Target, a MarR family DNA-binding transcriptional regulator from Clostridium: MYREISVLFSKFLDKYNNSIENKLKQENFIGLGASHFAILIGIIFSKEKRLCMKEIASFINKDKSTVTQLVNKLIRYDLIEKKYSESDKRMCYMMLSNKGRENEALFIKIYNESEAENNIITVEERQSIENIVKKLIISIE

Starting design, a 64-residue minibinder: QPLSPEAQKYLDWYKFDVDLYKKDQEYAKEHPEEKEQNEKDLKQAADAAKQNWKLFEEAVRASQ

Structure prediction before any mutation:
Amino acid sequence: MYREISVLFSKFLDKYNNSIENKLKQENFIGLGASHFAILIGIIFSKEKRLCMKEIASFINKDKSTVTQLVNKLIRYDLIEKKYSESDKRMCYMMLSNKGRENEALFIKIYNESEAENNIITVEERQSIENIVKKLIISIE
Amino acid sequence: QPLSPEAQKYLDWYKFDVDLYKKDQEYAKEHPEEKEQNEKDLKQAADAAKQNWKLFEEAVRASQ
């Protein structure tokens, strides 16, 4: 398929990731990228306001070392914290820290601004793109 | 003389970035195996601090 589809996807992802990073920088959340933001938003919109490491890794589709680096930076920056289960100490969950919760509304605002910027295409067009990309991913194994 | 709200914001952001730099320094000492990422994190925090200090100075001048 030589229609430069892969180049167009790369350009789109770069622009999307840069847009998220710039919105974070505008609020002085420096050194955080789209993957860090995805973890924050994933926790915020989860039913129990928490995610385990396995759920994070599956959601963002990154290897273990990358997920660990992302999570460690968010913990170091006091945006998330690790909590261990009382009944099973090998189980731990990531949730917003106190400082992370103080900024929850701001993270939701950034998320909503990012979604509003993507209103140029219809719901049907979004569904078509999703279906096409899923087919392409399957074809590569 | 009290600072304008804008100047106070950038001063607060500067102090926050300095604190991130200190946290990144401590992490780097404990994780020498992550040298490349540690250097990148330190540079990002230092650059943010420099920019926010510059914006603070500009806001102070604008209020005079």

The site centered on two parts of the target, the mostly loop stretch from Glu27 to Ile30 and a helix bearing Lys73, Arg76 and Tyr77. From the binder's first helix, Trp13 and Asp17 met the former, Leu20, Lys23, Asp24 and Tyr27 lined the latter, and Phe16 touched target Lys99. The binder's second helix supplied Asp41, Ala48 and Asn52. All structures and binding outcomes here were computed, and none was measured.

The starting design was the first reference, and mutations were carried forward only when a design improved on the reference and replaced it.

Design 1, Asp41Leu in the second helix, had far lower predicted affinity. The aspartate had formed salt bridges with target Lys73 and Arg76. Leucine cannot pair with either charge, which probably explains why no reliable binding pose emerged.

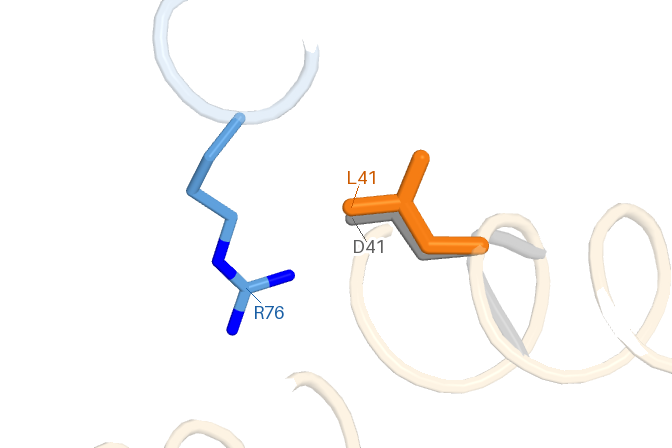
Asp41Leu near target Arg76, with the old binder laid onto the new pose, the old side chain gray, the new one orange and target residues blue. Here and below, any dashes link polar atoms that lie close in one sampled model; a bond that most other predictions lack is treated as absent in the text.

Design 2 tried Asp41Val, and predicted affinity was far lower than the reference's. The binder's placement was again uncertain. Valine suits helices poorly, but helix-friendly leucine had also failed, so the lost carboxylate was the likelier common cause.

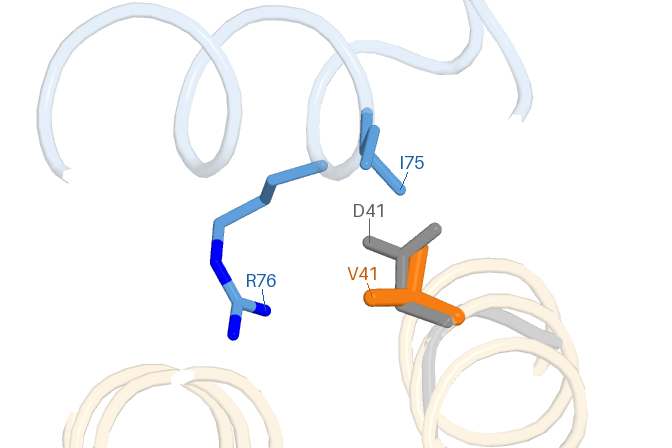
Asp41Val near target Ile75 and Arg76, with the old binder laid onto the new pose.

Design 3 combined Trp13Met and Ala48Met, one on each helix, and predicted affinity fell sharply. Trp13 had rested against target Glu27 and Asn28, and Ala48 against Ile30. Losing the broad ring or crowding the alanine's space could each have hurt, but the mutations were not separated and the new pose was unreliable.

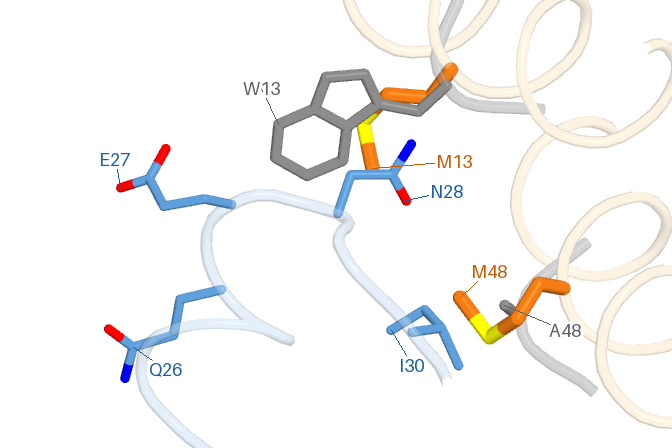
Trp13Met and Ala48Met with target Gln26, Glu27, Asn28 and Ile30.

With Tyr27Gln in the first helix, design 4 had lower predicted affinity. The tyrosine had lain against target Arg76, and without it the complex could not be modelled confidently. An aromatic ring offers arginine a broad, flat surface that glutamine presumably could not match.

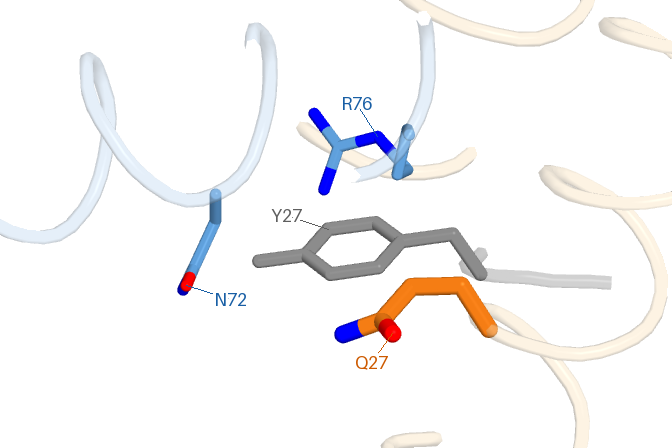
Tyr27Gln with target Asn72 and Arg76.

Design 5 made Trp13Ala alone, which lowered predicted affinity. A methyl group could hardly cover target Glu27 and Asn28 as the indole had, and no dependable pose remained. This suggested that the tryptophan mattered in its own right.

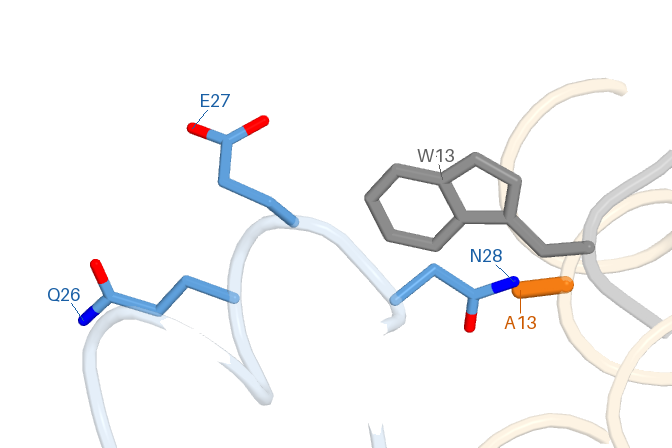
Trp13Ala with target Gln26, Glu27 and Asn28.

For design 6, Tyr27Arg, predicted affinity was far lower. The binder found no convincing placement. Like glutamine, arginine removed the ring from target Arg76, but it also brought a like charge close, which may account for the larger loss.

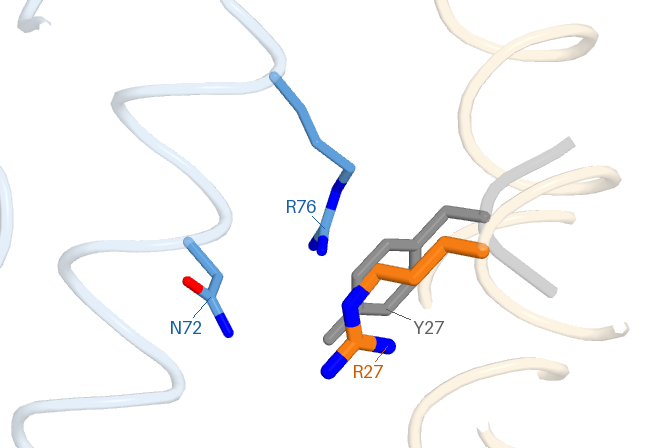
Tyr27Arg with target Asn72 and Arg76.

Design 7, Gln51Arg in the second helix, had higher predicted affinity. The glutamine had made no consistent contact, whereas the longer arginine hydrogen-bonded to target Asn28. Binder Asp17 and Asn52 lost their own bonds to Asn28, and Trp13 traded target Glu27 for Phe29, so the gain may have reflected the whole rearrangement. This design became the reference.

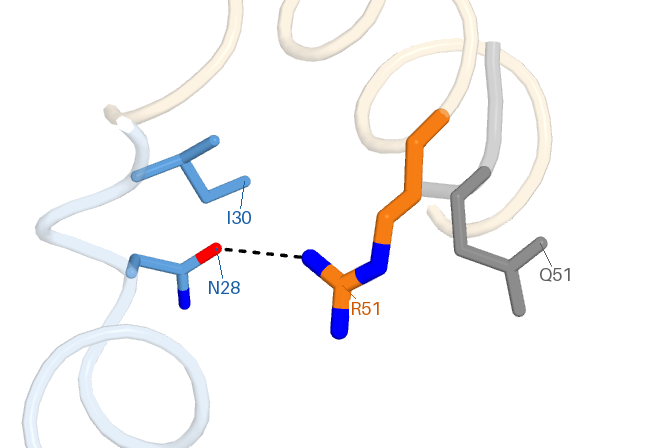
Gln51Arg with target Asn28 and Ile30.

Design 8 paired Phe16Arg with Asp19Ser in the first helix, and predicted affinity rose. In the reference, Phe16 had leaned on target Tyr77; Arg16 instead hydrogen-bonded to the backbone of target Asn28. Position 19 had no lasting contact before or after. Hydrogen bonds returned between binder Asp17 and target Asn28 and between binder Asp24 and target Tyr77. Meanwhile Trp13 shifted back to target Glu27, and Leu20 and Lys23 left target Arg76. The added hydrogen bonds may have helped, though neither mutation could be credited alone. Both were carried forward.

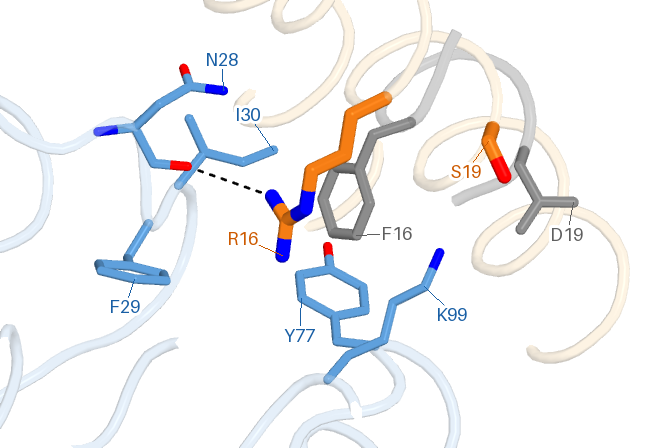
Phe16Arg and Asp19Ser with target Asn28, Phe29, Ile30, Tyr77 and Lys99.

Val18Ala, in design 9, left predicted affinity about the same. Neither side chain at this first-helix position engaged the target, and the reference kept its valine.

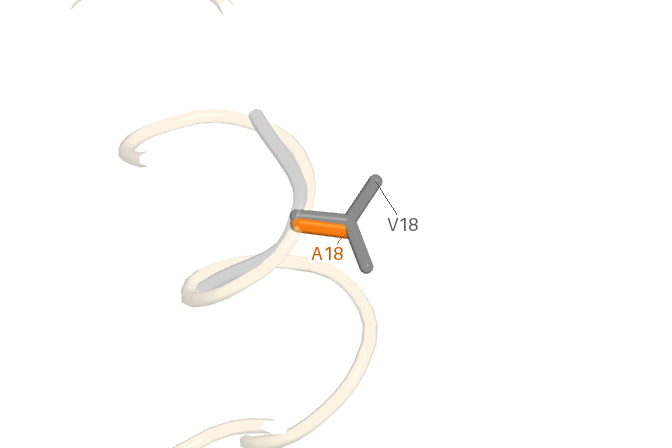
Val18Ala, with no target residue close enough to draw.

In design 10, Asp17Tyr gave higher predicted affinity. The aspartate had hydrogen-bonded to target Asn28. The tyrosine bonded to the backbone of target Asn28 and Ile30, and both bonded to and rested against Tyr77. Its length and terminal hydroxyl seemed to suit the space between the target's loop and helix. Elsewhere, binder Trp13 moved from target Glu27 to Phe29, Leu20 and Lys23 regained target Arg76, and Asp24 let go of target Tyr77. This became the new reference.

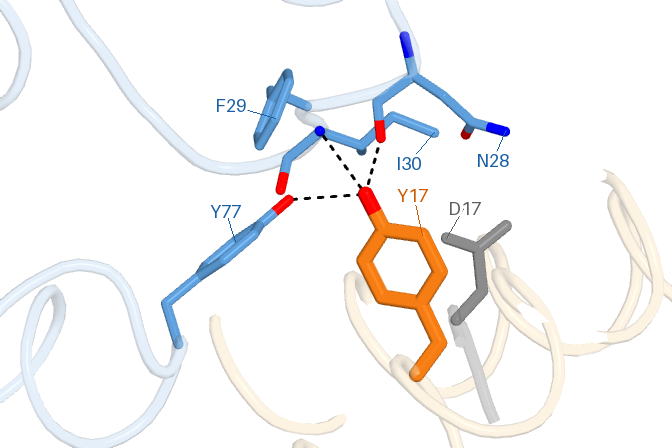
Asp17Tyr with target Asn28, Phe29, Ile30 and Tyr77.

Design 11 carried Trp13Gln and Leu20Glu, and its predicted affinity was lower. Gln13 still touched target Asn28 and added a hydrogen bond to it, but lacked the tryptophan's contact with Phe29. Glu20 kept the leucine's contact with target Tyr77 but not with Arg76, despite its complementary charge. Binder Arg16 and Tyr17 gained bonds to target Asn28, while Asn52 lost its own and Tyr17 left target Tyr77. Polar contacts apparently did not repay the lost nonpolar packing, although each mutation's share was unknown.

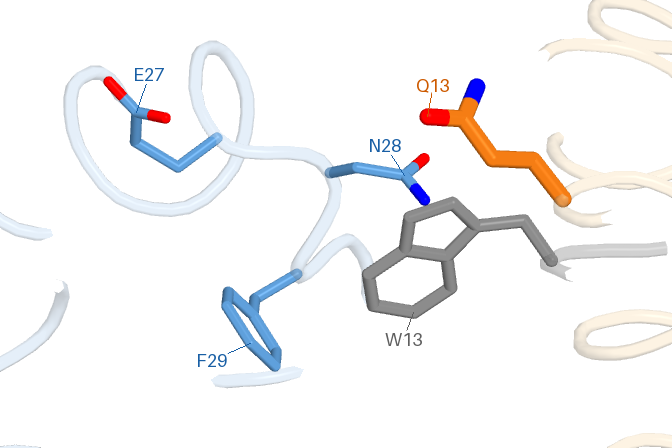
Trp13Gln with target Glu27, Asn28 and Phe29.

Design 12, Arg61Lys, was essentially unchanged in predicted affinity. The swap preserved the charge near the end of the second helix, where neither residue held a target contact. It was not retained.

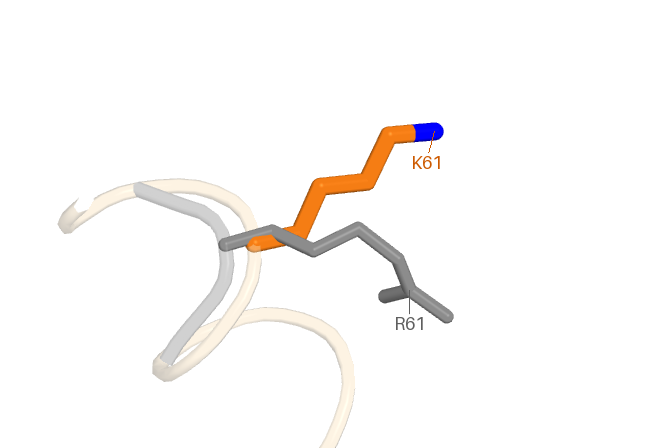
Arg61Lys, with no target residue near enough to show.

With Tyr17Met and Tyr27Asp, design 13 had far lower predicted affinity. Tyr17 had linked the target's loop backbone with Tyr77, and Tyr27 had lain across target Asn72 and Arg76. The new pose was too uncertain to interpret. Methionine has no hydroxyl and aspartate no ring, so either could have contributed, and the result fitted the earlier losses at position 27.

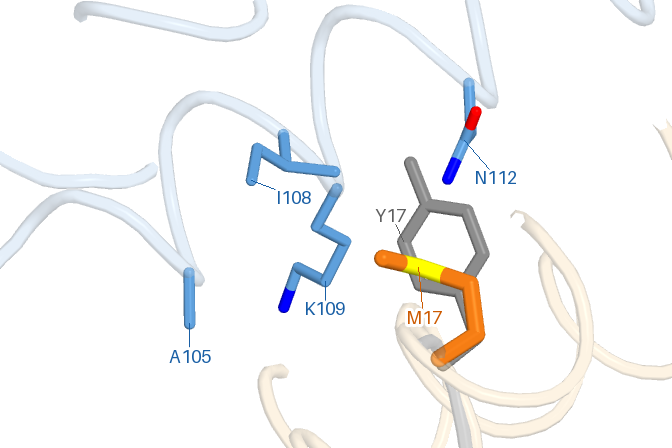
Tyr17Met near target Ala105, Ile108, Lys109 and Asn112, with the old binder laid onto the new pose.

Design 14 introduced Glu30Lys and Ala49Met, one per helix, and predicted affinity stayed about level. Neither position contacted the target consistently in either form. Other contacts shifted without net effect: binder Tyr17 exchanged its hold on target Tyr77 for packing against Ile30, binder Arg16 and Asp24 bonded to Tyr77, and Leu20 left target Arg76. The reference stood.

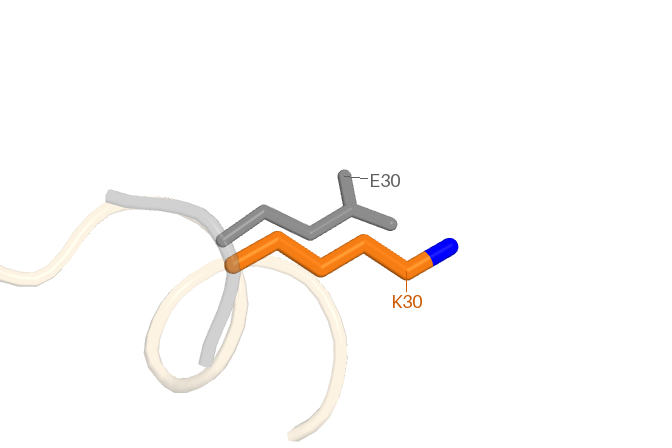
Glu30Lys, with no target residue within drawing range.

In design 15, Gln1His and Glu57Lys made no appreciable difference to predicted affinity. The first sat at the binder's N-terminus and the second in its second helix, both without a regular target partner before or after. The design was set aside.

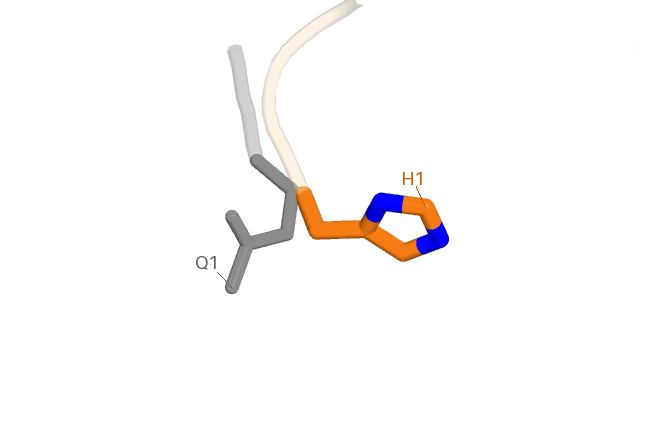
Gln1His, with no target residue close enough to appear.

Design 16, Asp24Ala in the first helix, came out lower in predicted affinity. The aspartate had formed a salt bridge with target Arg76, which alanine only grazed. Binder Gln44 gained a hydrogen bond to target Lys73, and Tyr17 parted from target Tyr77. Since design 14 had tolerated the latter change, the missing salt bridge was the more plausible cause.

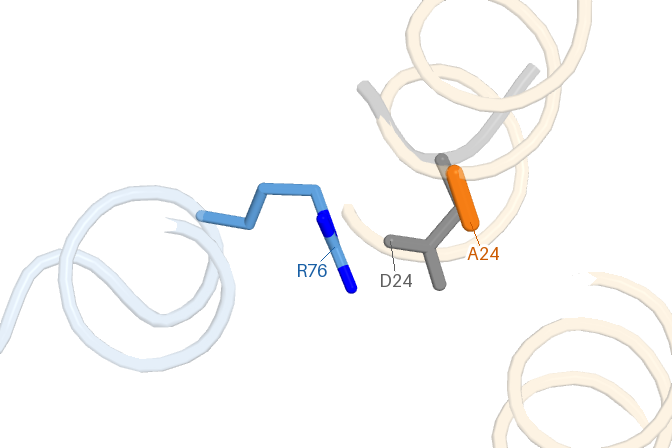
Asp24Ala with target Arg76.

Design 17 combined Arg16Phe with Glu57Lys, and predicted affinity was higher. In the reference, Arg16 had only brushed target Phe29, Tyr77, Asp78, Leu79, Lys99 and Asn103, whereas the restored phenylalanine settled against Tyr77. Position 57 still had no steady partner. Binder Gln44 gained a hydrogen bond to target Lys73, and Tyr17 gave up its contacts with target Tyr77. The contacts and the neutral design 15 pointed toward Phe16, though it was not tested alone. The opposite swap had been part of a gain in design 8, when position 17 was still aspartate, so the preference at 16 may depend on its neighbors. Both mutations were kept.

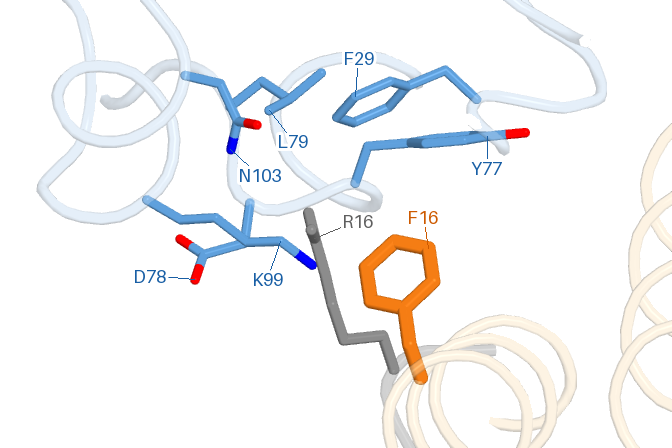
Arg16Phe with target Phe29, Tyr77, Asp78, Leu79, Lys99 and Asn103.

Design 17 was the best overall: QPLSPEAQKYLDWYKFYVSLYKKDQEYAKEHPEEKEQNEKDLKQAADAAKRNWKLFKEAVRASQ

It differed from the start by Asp17Tyr, Asp19Ser, Gln51Arg and Glu57Lys. Its predicted affinity was far higher than the starting design's, and its interface was modelled with confidence. Of the new residues, only Tyr17 held a consistent target contact in this complex, where the earlier bond from Arg51 to target Asn28 no longer appeared.

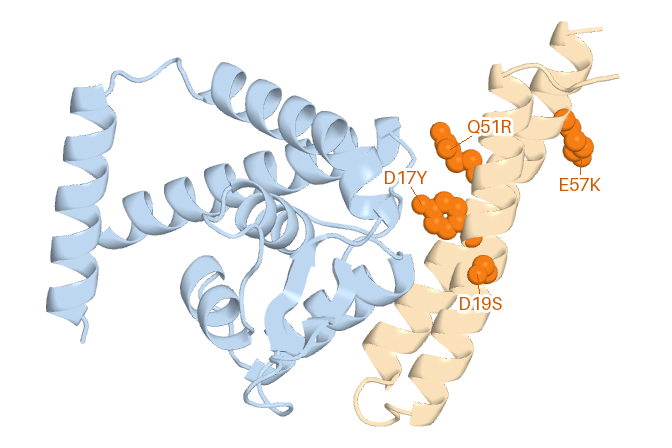
The final complex, with the target pale blue, the binder pale orange and side chains that differ from the start as orange spheres.

Against this target, the predictions favored a binder that met the basic helix with both acids and packing surface. That meant Asp41 for target Lys73 and Arg76, Asp24 for Arg76, and an aromatic Tyr27 across Asn72 and Arg76. Toward the target's loop, they favored a large ring at binder position 13 against Asn28 and Phe29, and a tyrosine at 17 reaching the backbone of Asn28 and Ile30. Nonpolar Phe16 and Leu20 beside target Tyr77, and a small Ala48 against target Ile30, were supported less firmly, having changed only in pairs. Binder Lys23, Gln44 and Asn52 added hydrogen bonds but were never varied.

The predictions disfavored replacing either acid with a nonpolar residue, shrinking Trp13, or removing the ring at 27, especially for a positive charge beside target Arg76. Changes confined to positions that never engaged the target made little difference.